User: The target is a secretion system C-terminal sorting domain-containing protein from Ignavibacteriales, possibly just one domain of it, and the binder is a nanobody.

Target: MYAVLDQENAITEIHEDNNKGYNILGVSPVLGLEDAANILPEDYALYQSYPNPFNPSTTIKYSIPNSDIVNIKVFDILGREVAVLLNEYKPAGTYNIEFNASRFASGVYFYQLHSGNFVETKKMVLLK

Starting nanobody: QVQLVESGGGLVQPGGSLRLSCAASGSISSLDVVGWYRQAPGEQRESVASMTDDGILIYADSVKGRFTISRDNAKNTVALQMNSLKPEDTAVYYCHAVRPRRSRIVNYWGQGTQVTVSS

Modelled complex:
Amino acid sequence: MYAVLDQENAITEIHEDNNKGYNILGVSPVLGLEDAANILPEDYALYQSYPNPFNPSTTIKYSIPNSDIVNIKVFDILGREVAVLLNEYKPAGTYNIEFNASRFASGVYFYQLHSGNFVETKKMVLLK
Amino acid sequence: QVQLVESGGGLVQPGGSLRLSCAASGSISSLDVVGWYRQAPGEQRESVASMTDDGILIYADSVKGRFTISRDNAKNTVALQMNSLKPEDTAVYYCHAVRPRRSRIVNYWGQGTQVTVSS
């Protein structure tokens, strides 16, 4: 690994994983093809669940750039909380979590990620 | 703030048709879900039809095949075409919309329009 310590980043790089530049702290050398090291996310993200529409299960992908408590809740269309999928500490990273709605009625549901000051809500449609 | 105003209700004979319309005061394209609920006397308000902003349609089983929801983003309207009406469809019909905000899921409701199906 080379020691390119520049505020901008390492550049870097390459493939699908891109040149997002992660200039976090420390010297984390960046290689051409991303090496075996895991790539930490640069930003919070809440992705569209897949599949959607779903029956009865869907997978919610999210990313957190800082290790912290992660809370994921599900609400029905009227804004009532109907499930808590996660409420625990997670290291920075990208994750998947499954929502099994076999006991829920068809309809629109919202899932919400809260970690630190980041809050984002997306919708998913259960069609049984 | 979104305000919803329904129109098109009335009295109709069984087997007849009505078209409900809902005018929105804000951009309807910014709403995640639009739809119609109904409430008969003494009953809970129930979903009739909903449409997501990416076009997924959800109908109550009791109205499938008879009712059609549509939206016109340019006119900021949501419509419900109701065909083959039955006495059981008698209710106050409410236009409904949902906009999630950061940590909240905001619901908007119209004032309702009466639909009466009676011979």
């Amino acid at each position: 690994m080379y020691a390119v310590l520049d505020q901008e980043n390492a550049i870097t790089e390459i493939h699908e994983d891109n040149n997002k530049g992660y200039n976090i702290l420390g010297v984390s050398p960046v290689l051409g093809l991303e090496d075996a090291a895991n790539i930490l996310p640069e930003d919070y993200a809440l992705y569209q669940s897949y599949p959607n529409p779903f029956n009865p299960s869907t997978t919610i992908k999210y990313s957190i750039p800082n290790s912290d408590i992660v809370n994921i809740k599900v609400f029905d269309i009227l804004g009532r909380e109907v499930a808590v999928l996660l409420n625990e500490y997670k290291p920075a990273g990208t994750y998947n979590i499954e929502f099994n709605a076999s006991r829920f009625a068809s309809g629109v549901y919202f899932y919400q990620l809260h970690s630190g000051n980041f809050v984002e809500t997306k919708k998913m449609v259960l069609l049984k | 703030q979104v305000q919803l105003v329904e129109s098109g209700g009335g009295l109709v004979q069984p087997g007849g048709s009505l078209r409900l319309s809902c005018a929105a005061s804000g951009s309807i394209s910014s709403l995640d879900v639009v739809g119609w609920y109904r409430q008969a006397p003494g009953e809970q308000r129930e979903s009739v039809a909903s449409m997501t902003d990416d076009g997924i349609l959800i109908y109550a089983d009791s109205v499938k095949g008879r009712f059609t929801i549509s939206r016109d983003n340019a006119k900021n309207t949501v419509a419900l075409q109701m065909n083959s009406l039955k006495p059981e469809d008698t209710a106050v019909y409410y236009c409904h919309a949902v906009r999630p905000r950061r940590s909240r899921i905001v619901n908007y409701w119209g004032q309702g329009t009466q639909v009466t199906v009676s011979s």

Where do they meet?

Expert: The site spans target strands carrying F75, V108, F110, T121, K123 and V125, plus loop residues including I77, L78 and G79. Numbering is sequential along each chain, with no antibody scheme. All structures and outcomes here are computed predictions, untested by experiment.

User: Each trial changes the baseline, the best nanobody so far. What does D32E in CDR1 do?

Expert: It is predicted to be harmless but no better, so the baseline stays. Glutamate keeps the salt bridge to target K123 while no longer packing against it, suggesting that charge matters more here than exact length.

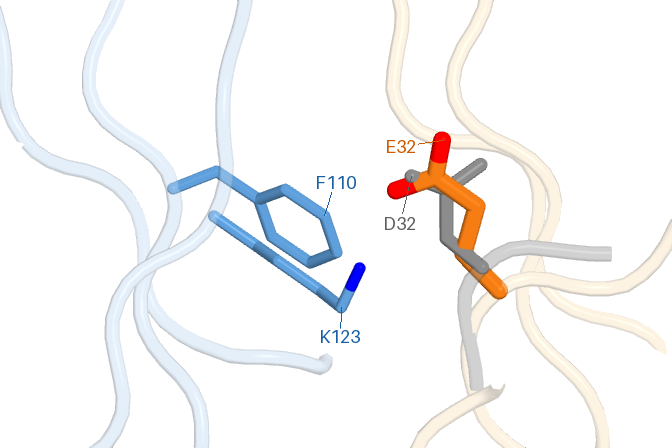
D32E beside target F110 and K123, with the old side chain gray, the new one orange and target residues blue. These views use one predicted model apiece and draw its polar contacts as dashes; the text counts only contacts that most of the models share.

User: And V98Y, in CDR3?

Expert: This change is predicted to be very harmful. Valine touches target I77 and F110, but tyrosine keeps only F110. Although contacts form elsewhere, binder V33 loses target I77, binder P100 loses F110, and binder R102 loses its backbone hydrogen bond to target T121. The large ring probably shifts the interface.

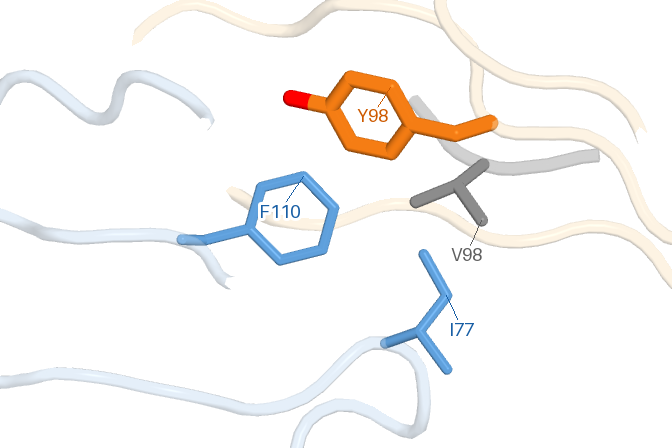
V98Y with target I77 and F110.

User: What about H96S in the same loop?

Expert: The prediction is that it is harmful. Histidine rests against target I77, whereas serine, probably too short, finds no lasting contact. Binder D32 also stops packing against target K123.

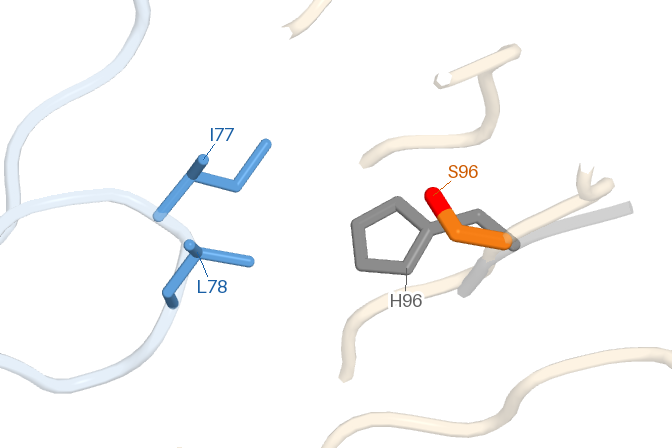
H96S with target I77 and L78.

User: How does R102S in CDR3 fare?

Expert: It is predicted to be neutral and is not kept. Arginine's hydrogen bond to the backbone of target N117 goes, but the binder's backbone still bonds to target T121 and adds Q112. The backbone seems to do the useful work here.

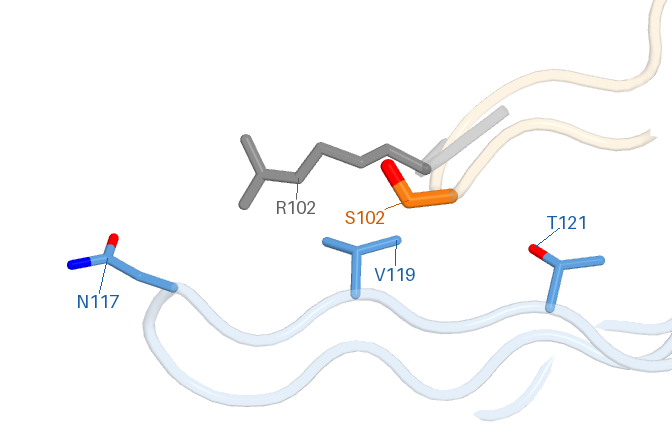
R102S with target N117, V119 and T121.

User: What happens with N107L, further along CDR3?

Expert: Leucine is predicted to be harmful. Like asparagine, it lies against target L78, but the hydrogen bond to the backbone of target I77 disappears. A hydrocarbon side chain cannot supply that bond, which likely explains the cost.

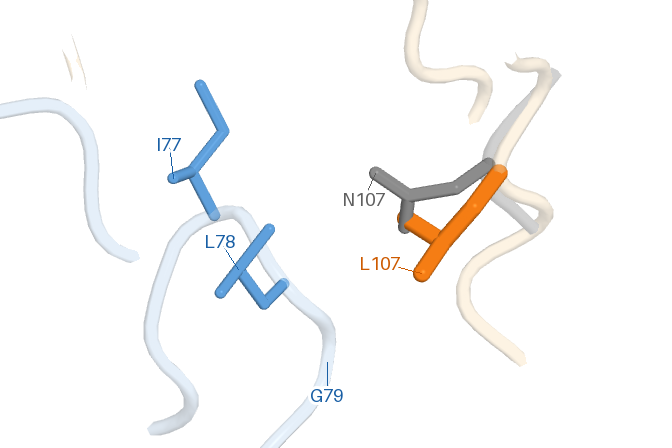
N107L with target I77, L78 and G79.

User: And nearby I105M?

Expert: That is also predicted to be harmful. Isoleucine covers target F75, G79 and F110, while flexible methionine keeps the aromatic partners but misses G79, suggesting a looser fit. The hydrogen bond from binder N107 also moves from the backbone of target I77 to that of L78.

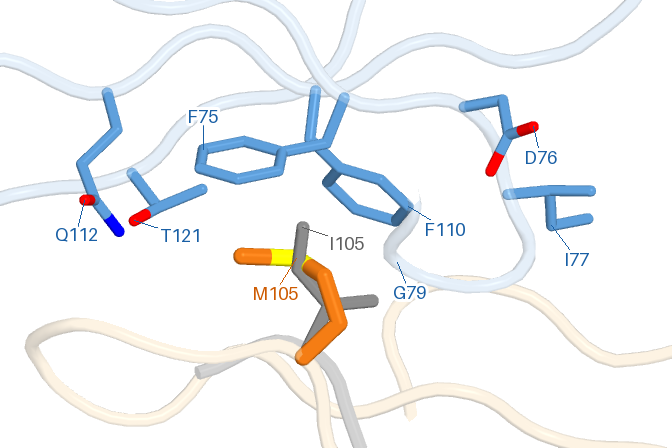
I105M among target residues including F75, G79 and F110.

User: What does I58V do in CDR2?

Expert: It is predicted to be helpful, and V58 joins the baseline. Isoleucine contacts target V125 and L127; valine keeps L127 and trades V125 for target G107. Being slightly smaller may let it settle nearer the target's backbone while staying hydrophobic.

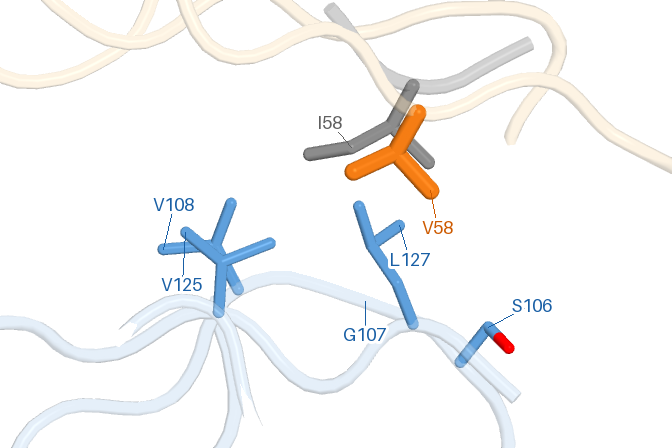
I58V with target S106, G107, V108, V125 and L127.

User: With V58 in place, what about I105W?

Expert: Tryptophan is predicted to be harmful. It retains isoleucine's contacts with target F75, G79 and F110 and adds T121, but binder N107 loses its hydrogen bond to the backbone of target I77. Accommodating the ring may cost more than the added contact returns.

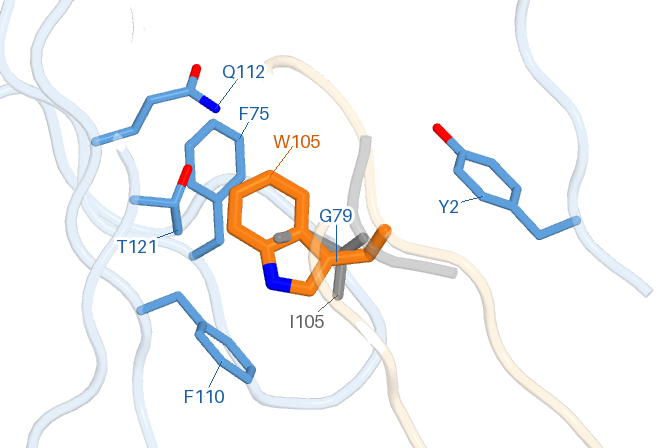
I105W, with the old binder overlaid on the new pose, near target F75, G79, F110 and T121.

User: How about S103G in CDR3?

Expert: This trial is predicted to be harmless, with no gain to carry forward. Serine makes a backbone hydrogen bond to target Q112, while glycine only grazes Q112 and V119, so that bond appears dispensable.

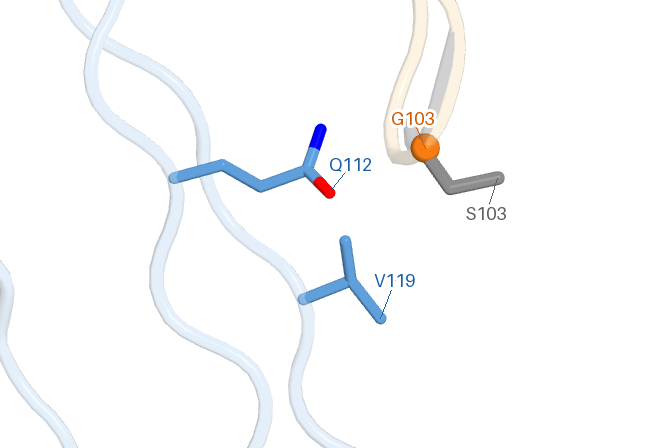
S103G with target Q112 and V119.

User: What does H96K do?

Expert: It is predicted to be severely harmful. Lysine replaces histidine's packing against target I77 with a hydrogen bond to that residue's backbone. Binder N107 loses its own bond there, and framework Y37 of the binder loses touch with target L78. Taken with serine, this suggests that the ring's fit against I77 matters.

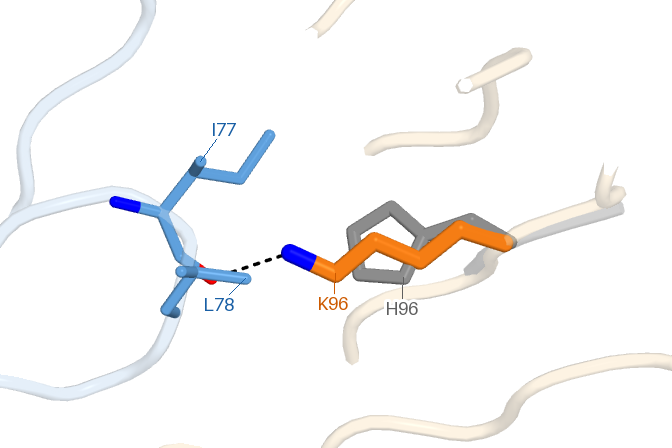
H96K with target I77 and L78.

User: And D53M in CDR2?

Expert: A harmful effect is predicted. Aspartate forms a salt bridge with target K123, whereas uncharged methionine holds no consistent contact. Losing the charge pair is the likely cause.

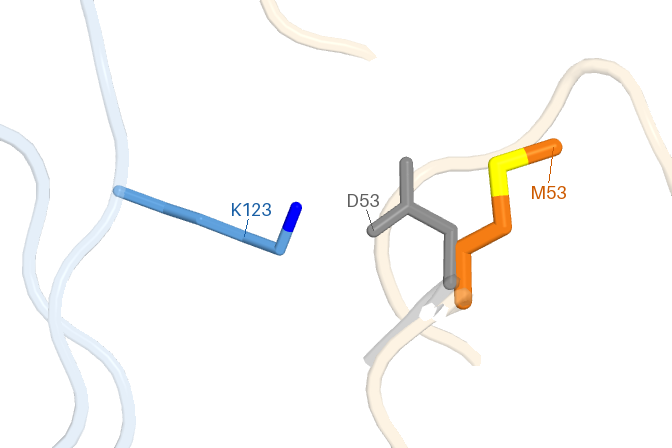
D53M with target K123.

User: What about R104L in CDR3?

Expert: It is predicted to be harmless, and the baseline stands. Arginine and leucine both merely brush target Q112, so the position probably contributes little to the interface.

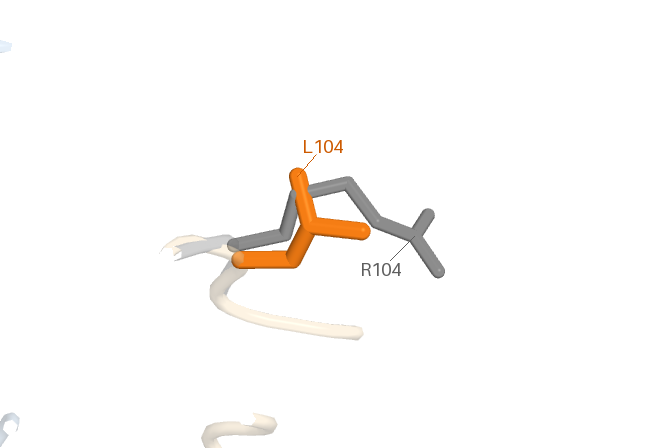
R104L, with no target residue near enough to draw.

User: How does I105V fare?

Expert: Valine is predicted to be harmful. It still meets target G79 and F110 but falls short of F75. With methionine and tryptophan also worse, this spot seems to need isoleucine's particular shape as well as its hydrophobicity.

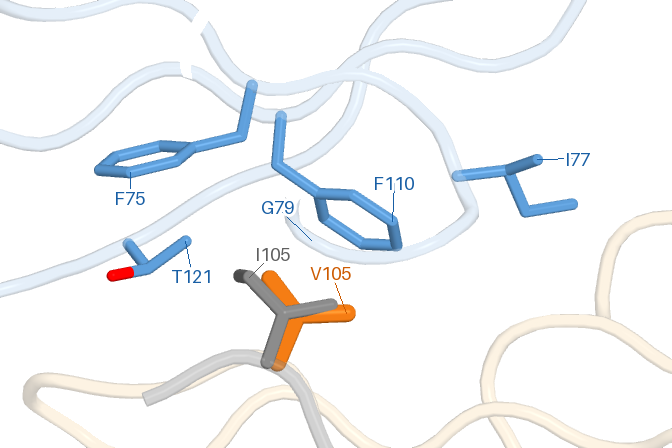
I105V near target F75, G79 and F110.

User: What happens with P100L in CDR3?

Expert: This change is predicted to be helpful, so the baseline now carries L100 alongside V58. Proline touches target F110 and T121; leucine keeps both and extends to target K122. Its longer nonpolar side chain may cover the strand better, though freeing the backbone from proline's ring could also contribute.

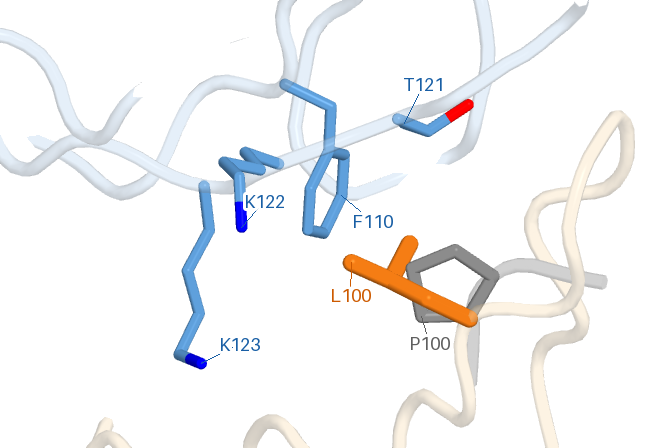
P100L with target F110, T121, K122 and K123.

User: And V98D?

Expert: Aspartate is predicted to be harmful. In this baseline, valine touches target F110, while aspartate touches both I77 and F110, so contacts alone do not explain the result. Placing a charge against nonpolar side chains probably carries a cost in lost hydration.

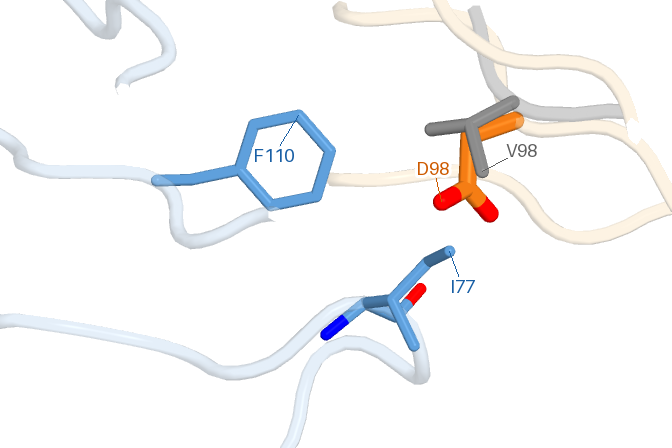
V98D with target I77 and F110.

User: What does R102H do?

Expert: It is predicted to be neutral, so arginine stays. Histidine preserves the backbone hydrogen bond to target T121 and adds a hydrogen bond to target E120 without evident benefit. As with serine, the side chain seems secondary.

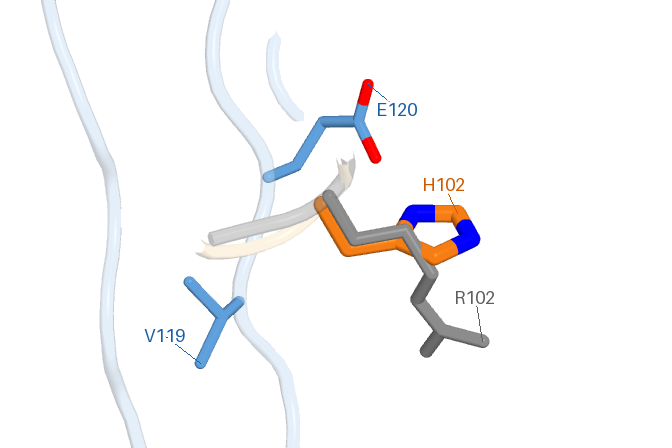
R102H with target V119 and E120.

User: Which design comes out best overall?

Expert: The nanobody carrying I58V and P100L is predicted to be far better than the starting one, and its interface is modelled with confidence.

Final nanobody: QVQLVESGGGLVQPGGSLRLSCAASGSISSLDVVGWYRQAPGEQRESVASMTDDGILVYADSVKGRFTISRDNAKNTVALQMNSLKPEDTAVYYCHAVRLRRSRIVNYWGQGTQVTVSS

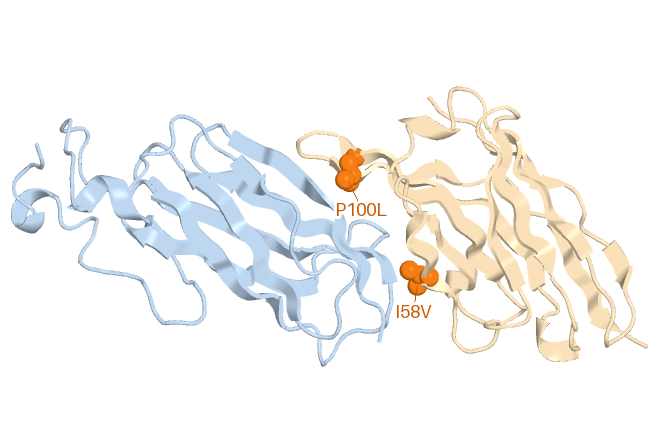
The whole final complex, with the target pale blue, the binder pale orange and the side chains changed by I58V and P100L as orange spheres.

User: What does this target want from a binder?

Expert: The predictions favor closely fitted nonpolar side chains, flanked by specific polar contacts. Around target F110, they favor the binder's small, uncharged V98, an I105 that also spans target F75 and G79, and an L100 reaching target T121 and K122. Near target G107 and L127, valine suits binder position 58 better than isoleucine.

At the target's I77 and L78 loop, they favor binder H96 for packing and N107 for a hydrogen bond to the target's backbone. Target K123 pairs with acidic binder residues: aspartate at 53, and aspartate or glutamate at 32. Binder V33, Y37, T52, I56 and W109 add packing, though no trial changes them, while positions 102 to 104 tolerate the changes tried.

In the binder, the predictions argue against a bulky ring or negative charge at 98, serine or lysine at 96, a shorter, more flexible or bulkier side chain at 105, and nonpolar replacements at 53 or 107.